The target is a Paracoccaceae protein annotated as succinate dehydrogenase, possibly a single domain of it. Its binding site comprises two helical stretches and their adjoining loops.

Target sequence: MLRVGIMIGFVALAGCGGGAVQQSAEDVARAAAKTVVNTAVQSQFPALNASMVTDCIIDNASLDEVLLISKDAVTASPTAQTIAMVSDIANRPGTIQCFADKGTALLAK

Starting nanobody (VHH), numbered sequentially along the chain: QVQLVESGGALVQPGGSLRLSCAASGFTSSIYVARWYRQAPGKEREWVAGMDSVGGITSYEDSVKGRFTISRDDARNTVYLQMNSLKPEDTAVYYCNVIFLRDYWGQGTQVTVSS

Predicted structure:
Amino acid sequence: MLRVGIMIGFVALAGCGGGAVQQSAEDVARAAAKTVVNTAVQSQFPALNASMVTDCIIDNASLDEVLLISKDAVTASPTAQTIAMVSDIANRPGTIQCFADKGTALLAK
Amino acid sequence: QVQLVESGGALVQPGGSLRLSCAASGFTSSIYVARWYRQAPGKEREWVAGMDSVGGITSYEDSVKGRFTISRDDARNTVYLQMNSLKPEDTAVYYCNVIFLRDYWGQGTQVTVSS
């Protein structure tokens, strides 16, 4: 939360291009984190639609959690810390509701 | 819109060097994650090297450390893999992977290390 406020301030001082750079960095981090979570979901829950599970998890993660998860995208495998974070986020009420909203679509590969 | 095209794969003798290129089109950004993967005949695809979105952190699979270097040239919108001291076990199709707004893959380039 506070990081967004700090980054917005810095971007504004850096001029017009600063805002676009901040948005691109967060968008890239979110995409990288989705790749990492997809890998974790595919290995742990091979019967599920990994992209749908991942979307629910990332949509219910904080920016700080997305940034931490995204660091694992440099390698092929998520760290144990990231697997624990993903498990924690998956058990949040919002994530569970997201799974429930998808219903049997989560079983489609 | 985004396309990745690998090039530079060749037949080379053991101990030789190659530089693979991954030319990106359809986006211009200095913020993206880059990775190289390879797949040898009869084997699963494996990660080889990665570079984080700020360009400062690189990581390598143990068997290529000290021999391979991932880099990029943002003016050319291209990611590289410099491969030195090549061994027969490096024979594989090499794939470029870029994560920008989603992940993208090239079609691969064949590297063959043989006498």
């Amino acid at each position: 939360m506070l990081r967004v406020g700090i980054m917005i301030g810095f971007v504004a001082l850096a001029g017009c291009g600063g805002g676009a750079v901040q948005q691109s960095a967060e968008d890239v981090a979110r995409a990288a984190a989705k790749t990492v979570v997809n890998t974790a979901v595919q290995s742990q829950f091979p019967a599920l639609n990994a992209s749908m599970v991942t979307d629910c998890i990332i949509d219910n993660a904080s920016l700080d959690e997305v940034l931490l998860i995204s660091k694992d995208a440099v390698t092929a495998s998520p760290t144990a810390q990231t697997i624990a974070m993903v498990s924690d986020i998956a058990n949040r009420p919002g994530t569970i509701q997201c799974f429930a909203d998808k219903g049997t679509a989560l079983l489609a590969k | 819109q985004v396309q990745l095209v690998e090039s530079g794969g060749a037949l080379v003798q053991p101990g030789g060097s190659l530089r693979l290129s991954c030319a990106a089109s359809g986006f211009t950004s200095s913020i993206y994650v880059a990775r190289w993967y390879r797949q040898a005949p009869g084997k699963e695809r494996e990660w080889v090297a990665g570079m984080d979105s700020v360009g400062g952190i690189t990581s390598y699979e143990d068997s290529v450390k000290g021999r391979f270097t991932i880099s990029r040239d943002d003016a050319r919108n291209t990611v590289y893999l410099q491969m030195n001291s090549l061994k027969p076990e490096d024979t594989a199709v090499y794939y470029c992977n870029v994560i920008f707004l989603r992940d993208y893959w090239g079609q691969g380039t064949q590297v063959t290390v043989s006498s």

Initially, binder I31, I99, F100 and L101 lie against the target helix spanning A25 to T35, while binder V33, R35 and W47 meet target A73 to A76. All structures and binding outcomes here are computed, and experiments might show something different.

## Variant 1: I31K, V54I, G55L

I31K replaces a CDR1 isoleucine resting on target A25 and V28, while V54I and G55L enlarge two CDR2 residues that lack consistent contacts. The variant outperforms the starting design in silico and becomes the current lead. K31 keeps only target A25, I54 reaches target V28 and A29, and L55 meets target K71. Binder D52 and I57 also gain target V74 and K71, respectively. Recruiting CDR2 plausibly helps, although the edits are not separated here.

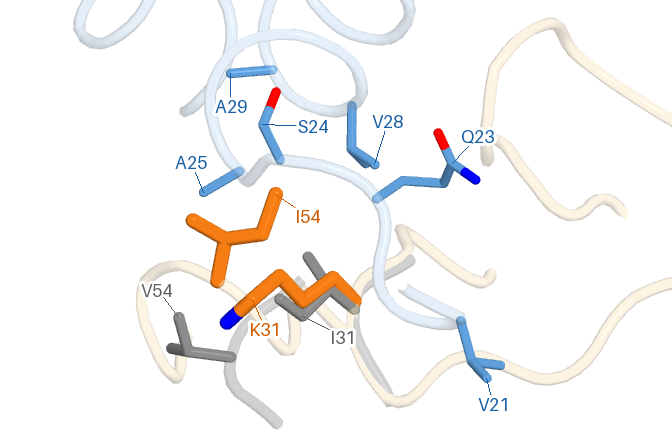
I31K and V54I near target A25, V28 and A29, with old side chains gray, new ones orange and target residues blue. Here and below, any dashes link polar atoms that lie close in one sampled model; the text counts only contacts that most of the models share.

## Variant 2: F100G

F100G removes a CDR3 ring that lies against target V28. The prediction is essentially unchanged, and the edit is not adopted. G100 only grazes target Q23, V28 and A31, while binder S29 gains target Q23, perhaps offsetting the missing ring.

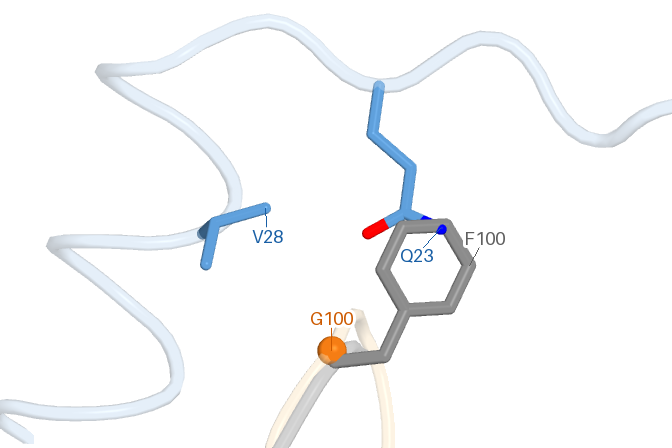
F100G near target Q23 and V28, with the old binder laid onto the new pose.

## Variant 3: K31I, Y32F, I99S

K31I restores isoleucine beside target A25, Y32F removes the hydroxyl from a residue brushing target V28, and I99S shortens a side chain seated on target A31, A32 and T35. The result is a predicted loss, so the current lead stays. The binder docks differently, with I31 on target I57, A90 and F99, while F32 and S99 skim target F45 and Q44. Losing nonpolar packing at position 99 may contribute to this shift.

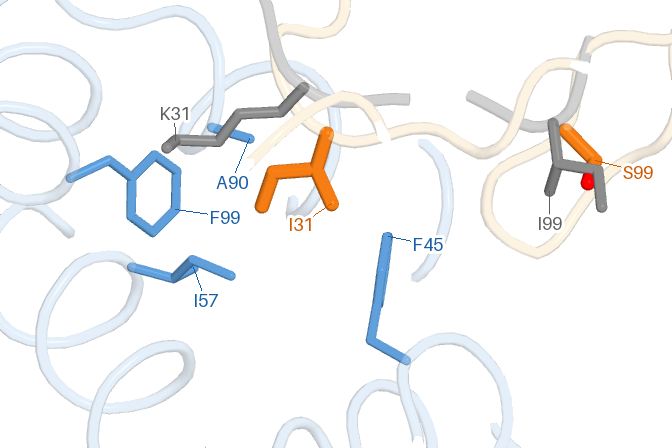
K31I and I99S with target F45, I57, A90 and F99, the old binder laid onto the new pose.

## Variant 4: Y32G

Y32G deletes the CDR1 tyrosine side chain, which makes only glancing contact with target V28. The variant is a far poorer predicted binder and is dropped. No reliable binding arrangement emerges. So light a contact hardly explains this, suggesting that the ring supports the loop or that glycine makes it too flexible.

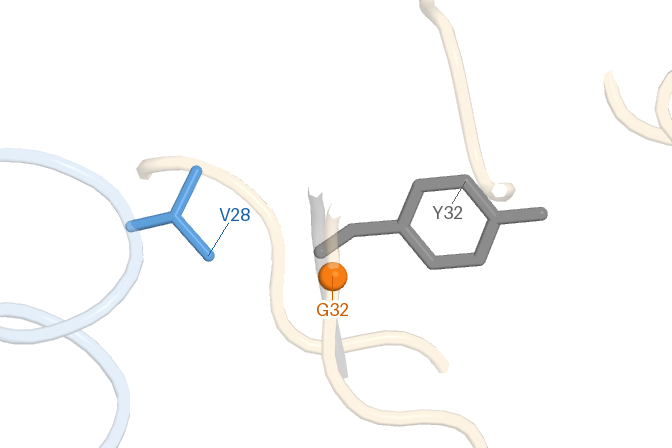
Y32G beside target V28.

## Variant 5: S53T

S53T adds a methyl group to a CDR2 residue with no persistent target contact. It comes out ahead in the prediction and is carried forward. T53 makes no lasting contact either, but neighboring I54 gains target A25. The branched threonine may therefore act indirectly, by shaping the loop.

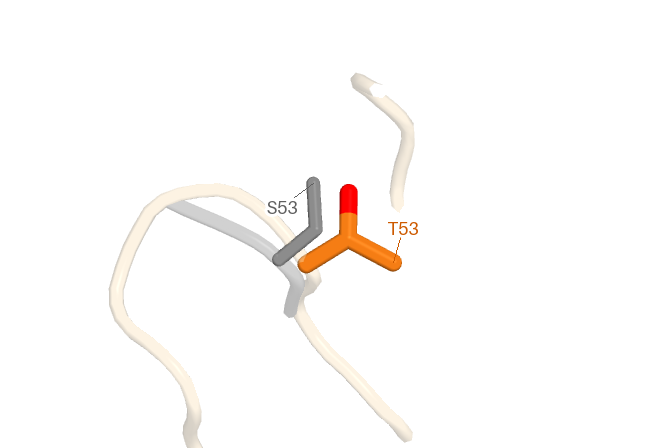
S53T, with no target residue close enough to be drawn.

## Variant 6: I99F, F100R, L101A

In CDR3, I99F enlarges the residue on target A31, A32 and T35, F100R puts a charge where a ring meets target V28, and L101A trims a residue grazing target D27 and A31. A large predicted loss follows, and the edits are discarded. The binder has no dependable placement. Crowding or charge against the largely nonpolar helix face could be responsible.

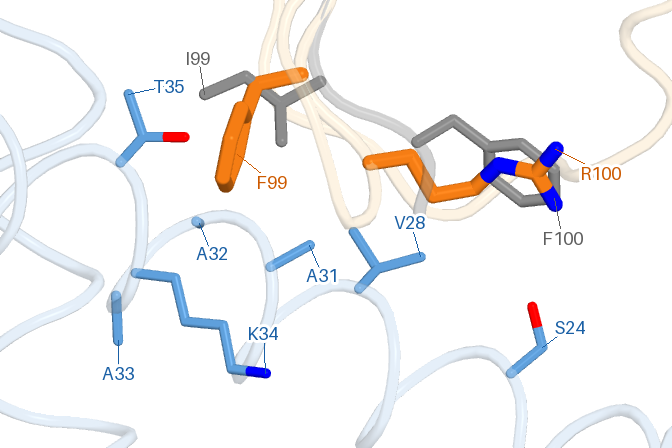
I99F and F100R laid onto the earlier pose, near target V28, A31, A32 and T35.

## Variant 7: R35T, G50E, I57D

R35T removes an arginine that hydrogen-bonds to the target A73 backbone and leans on target V74. G50E replaces a glycine just touching that valine, and I57D an isoleucine against target K71 and V74. The variant underperforms heavily in silico and is set aside. Its docking is unresolved, possibly because a hydrogen bond disappears as two carboxylates arrive beside a nonpolar residue.

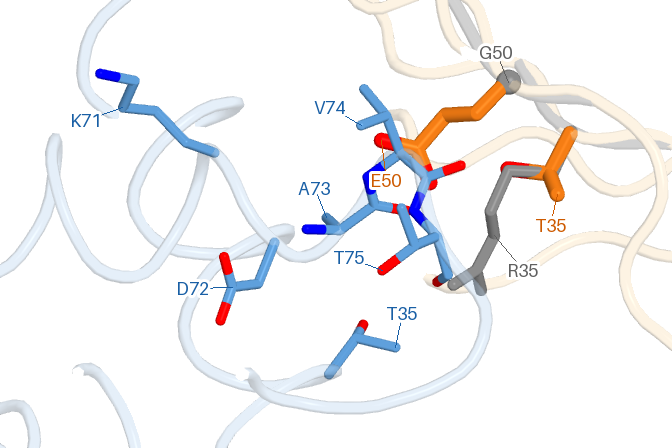
R35T and G50E laid onto the earlier pose, near target A73, V74 and T75.

## Variant 8: T53V, I57S, I99S

T53V alters a residue without stable contacts, I57S shortens the isoleucine on target K71 and V74, and I99S shortens the one on target A31, A32 and T35. This combination falls far behind in the prediction and is not kept. No convincing complex is modelled. Two serines probably bury too little nonpolar surface, though T53V may also contribute.

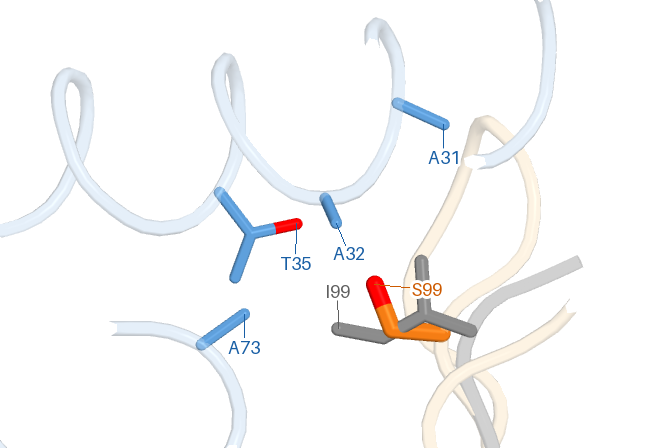
I99S laid onto the earlier pose, near target A31, A32 and T35.

## Variant 9: K31I

K31I, now alone, replaces the lysine resting on target A25. It gives a poorer predicted binder, so lysine stays. I31 touches both target A25 and V28, but binder I54 loses target A25. The branched side chain may compete with CDR2 for this patch.

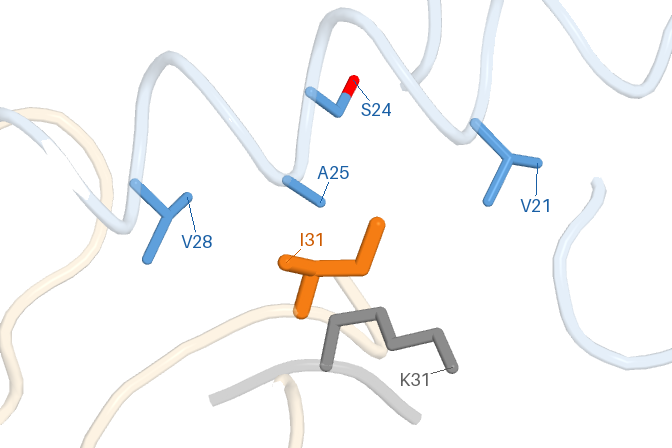
K31I near target S24, A25 and V28.

## Variant 10: G50M

G50M introduces a long nonpolar side chain where glycine lightly meets target V74. The predicted loss is large, and glycine is retained. The variant finds no well-defined pose, perhaps because methionine fills space that the target loop needs.

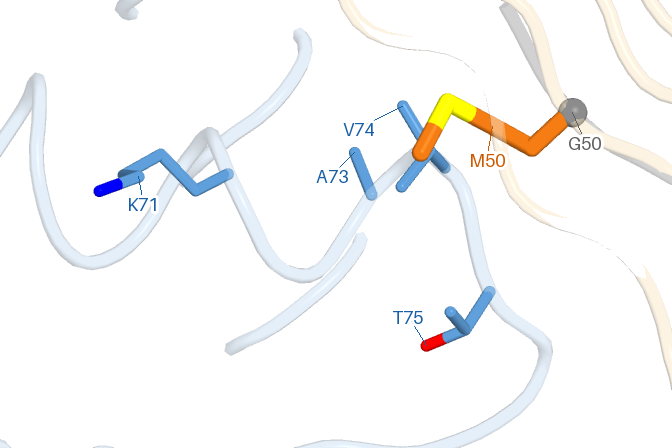
G50M laid onto the earlier pose, near target A73, V74 and T75.

## Variant 11: G50N

G50N places a smaller, polar side chain at the same position beside target V74. It underperforms severely in silico and is rejected. Docking is again uncertain. Since polar and nonpolar replacements fare alike, limited room or a need for glycine's backbone freedom is a likelier explanation than polarity.

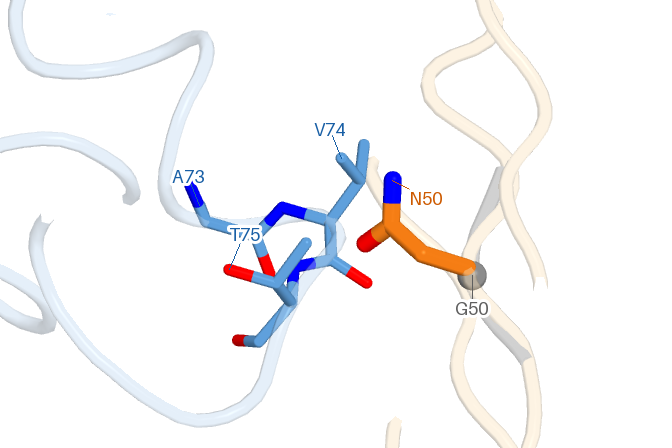
G50N laid onto the earlier pose, near target A73, V74 and T75.

## Variant 12: Y32F

Y32F by itself takes the hydroxyl from the tyrosine skimming target V28. The variant draws level in the prediction, leaving the current lead in place. F32 keeps that faint contact, although binder I54 loses target A25. Taken with Y32G, this suggests that the ring matters much more than the hydroxyl.

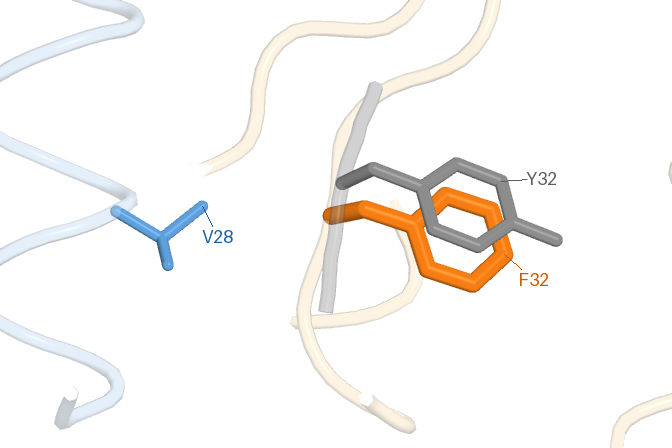
Y32F beside target V28.

## Variant 13: R35Q

R35Q substitutes a shorter, neutral residue for the arginine that bonds to the target A73 backbone and contacts target V74. The variant is a much poorer predicted binder and is abandoned. No trustworthy pose is obtained. Glutamine can donate hydrogen bonds, but presumably lacks the reach or charge that suits arginine to a backbone carbonyl.

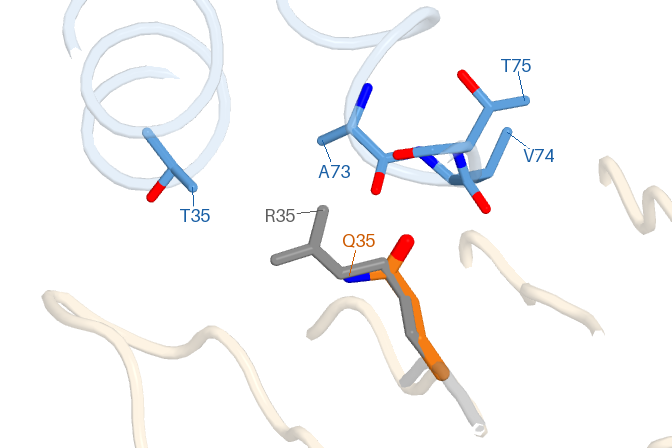
R35Q laid onto the earlier pose, near target T35, A73 and V74.

## Variant 14: K31V

K31V exchanges the lysine on target A25 for a short, branched residue. It comes out behind in the prediction and is not adopted. Like isoleucine, V31 adds target V28 while binder I54 loses target A25. That lost contact is probably not the whole explanation, since Y32F tolerates it; lysine's flexibility or charge may also count.

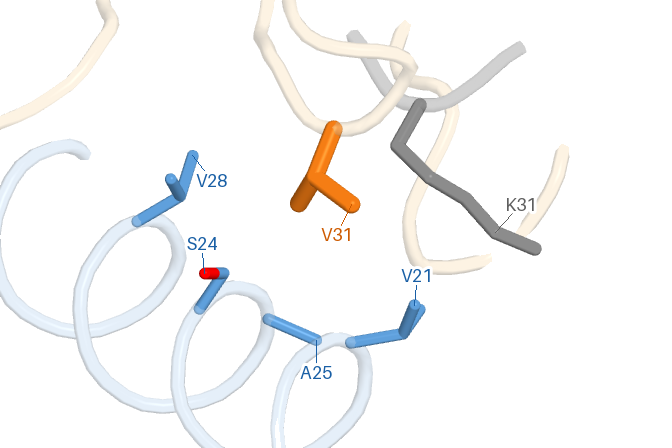
K31V near target S24, A25 and V28.

## Variant 15: I54F

I54F puts an aromatic ring in place of the isoleucine covering target A25 and V28. Predicted binding is about the same, and isoleucine remains. F54 sits on target V28 and A29 instead, suggesting that this surface accepts more than one hydrophobic shape.

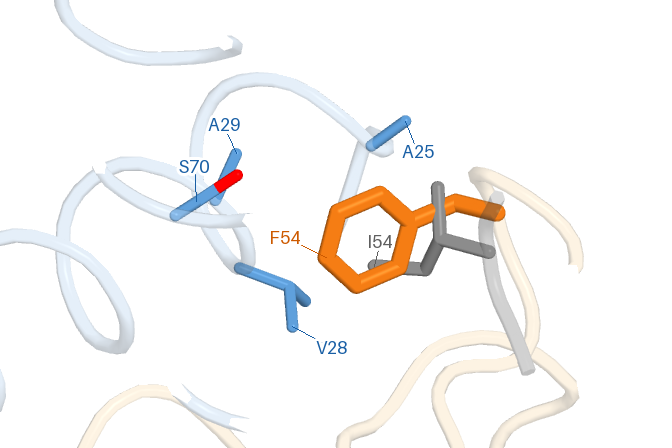
I54F near target A25, V28 and A29.

## Variant 16: S59D, I99S, F100Y

S59D adds a charge at a CDR2 position brushing target V74 and T75. I99S shrinks the residue on target A31, A32 and T35, and F100Y adds a hydroxyl to the ring on target V28. Together they bring a large predicted loss and are discarded. The binder cannot be placed with confidence. I99S is a recurring suspect, but a carboxylate near the target loop could also be costly.

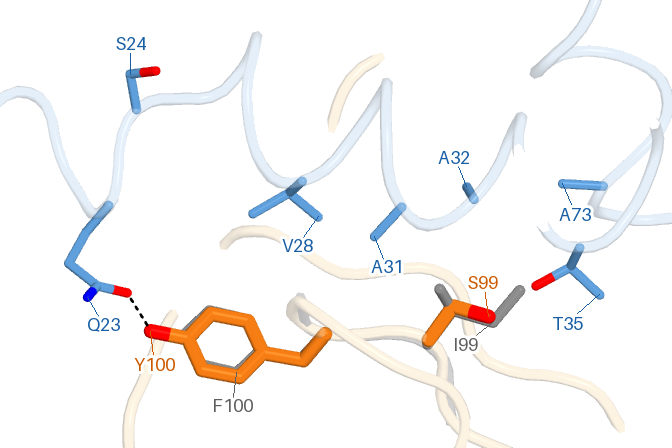
I99S and F100Y near target V28, A31, A32 and T35.

## Variant 17: D52S

D52S removes a CDR2 carboxylate in marginal contact with target S70 and V74. The variant outperforms the current lead in silico and replaces it. S52 merely grazes target V74, so contacts do not explain the gain. A small neutral residue may be easier than aspartate to shield from water.

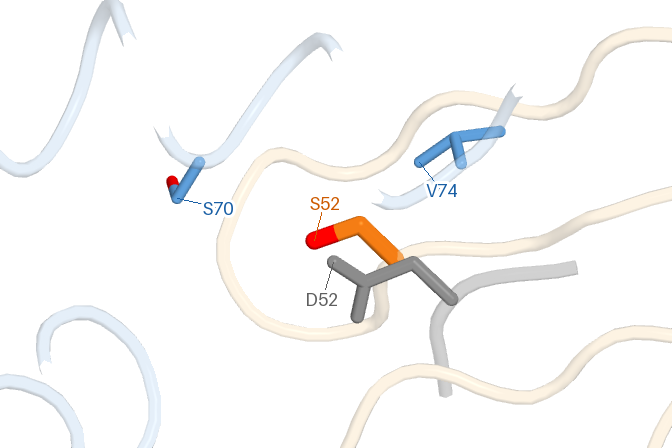
D52S near target S70 and V74.

## Variant 18: F100G

F100G returns in a binder now carrying T53 and S52, where the ring contacts target V21, Q23 and V28. The result is a predicted gain, and the edit is kept. G100 lightly meets target Q23, D27, V28 and A31. Binder F27 now rests on target Q23, K31 forms a backbone hydrogen bond with that glutamine, and L101 settles against target D27. Removing the ring may let its neighbors approach, and the contrast with variant 2 suggests a dependence on CDR2.

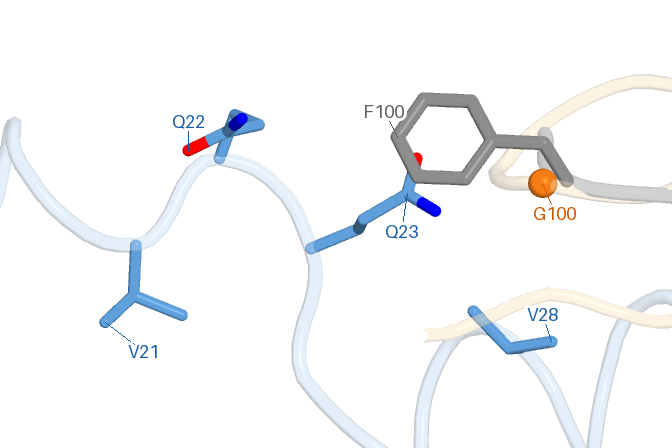
F100G near target V21, Q23 and V28.

## Variant 19: R35I

R35I swaps the arginine bonded to the target A73 backbone for a branched hydrocarbon. The variant comes out far behind in the prediction, and arginine stays. No credible docking remains. Isoleucine's side chain cannot donate a hydrogen bond, and this result, like those with glutamine and threonine, points to a need for a long, charged donor.

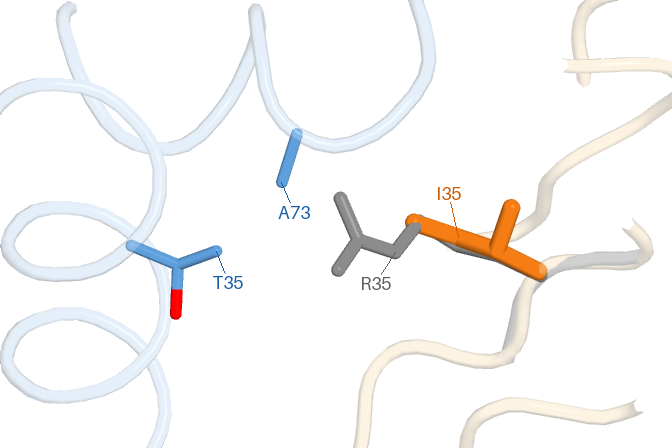
R35I laid onto the earlier pose, near target T35 and A73.

## What the predictions favor

The best design is variant 18, carrying I31K, D52S, S53T, V54I, G55L and F100G. It is a far better predicted binder than the starting nanobody, although its interface is modelled with only moderate confidence.

Final sequence: QVQLVESGGALVQPGGSLRLSCAASGFTSSKYVARWYRQAPGKEREWVAGMSTILGITSYEDSVKGRFTISRDDARNTVYLQMNSLKPEDTAVYYCNVIGLRDYWGQGTQVTVSS

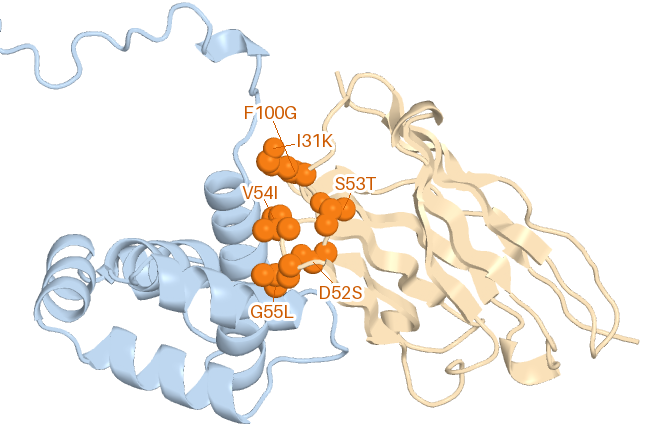
The final complex, with the target pale blue, the binder pale orange and side chains that differ from the start as orange spheres.

Around target K71 to A76, the predictions favor hydrogen bonds to the target backbone surrounded by nonpolar packing. Binder R35 bonds to target A73 and binder S59 to target V74. Framework W47 covers target V74 to A76, while binder L55 and I57 lie against target K71. Single edits support arginine at binder position 35, glycine at 50 and serine over aspartate at 52.

Along the target helix from A25 to T35, they favor a hydrophobic residue at binder position 54, either isoleucine or phenylalanine, and probably isoleucine at 99, although that position is never edited alone. Nearby, target Q23 gathers binder F27, S29, K31 and L101. Lysine is preferred at binder position 31, as is glycine at 100 once T53 and S52 are present. Threonine at 53 and an aromatic ring at 32 appear to help indirectly.

The predictions argue against replacing binder R35, adding a side chain at 50, stripping the ring from 32 or placing isoleucine or valine at 31. More tentatively, since the evidence comes from combined edits, they also disfavor small polar or acidic residues in place of the isoleucines at binder positions 57 and 99.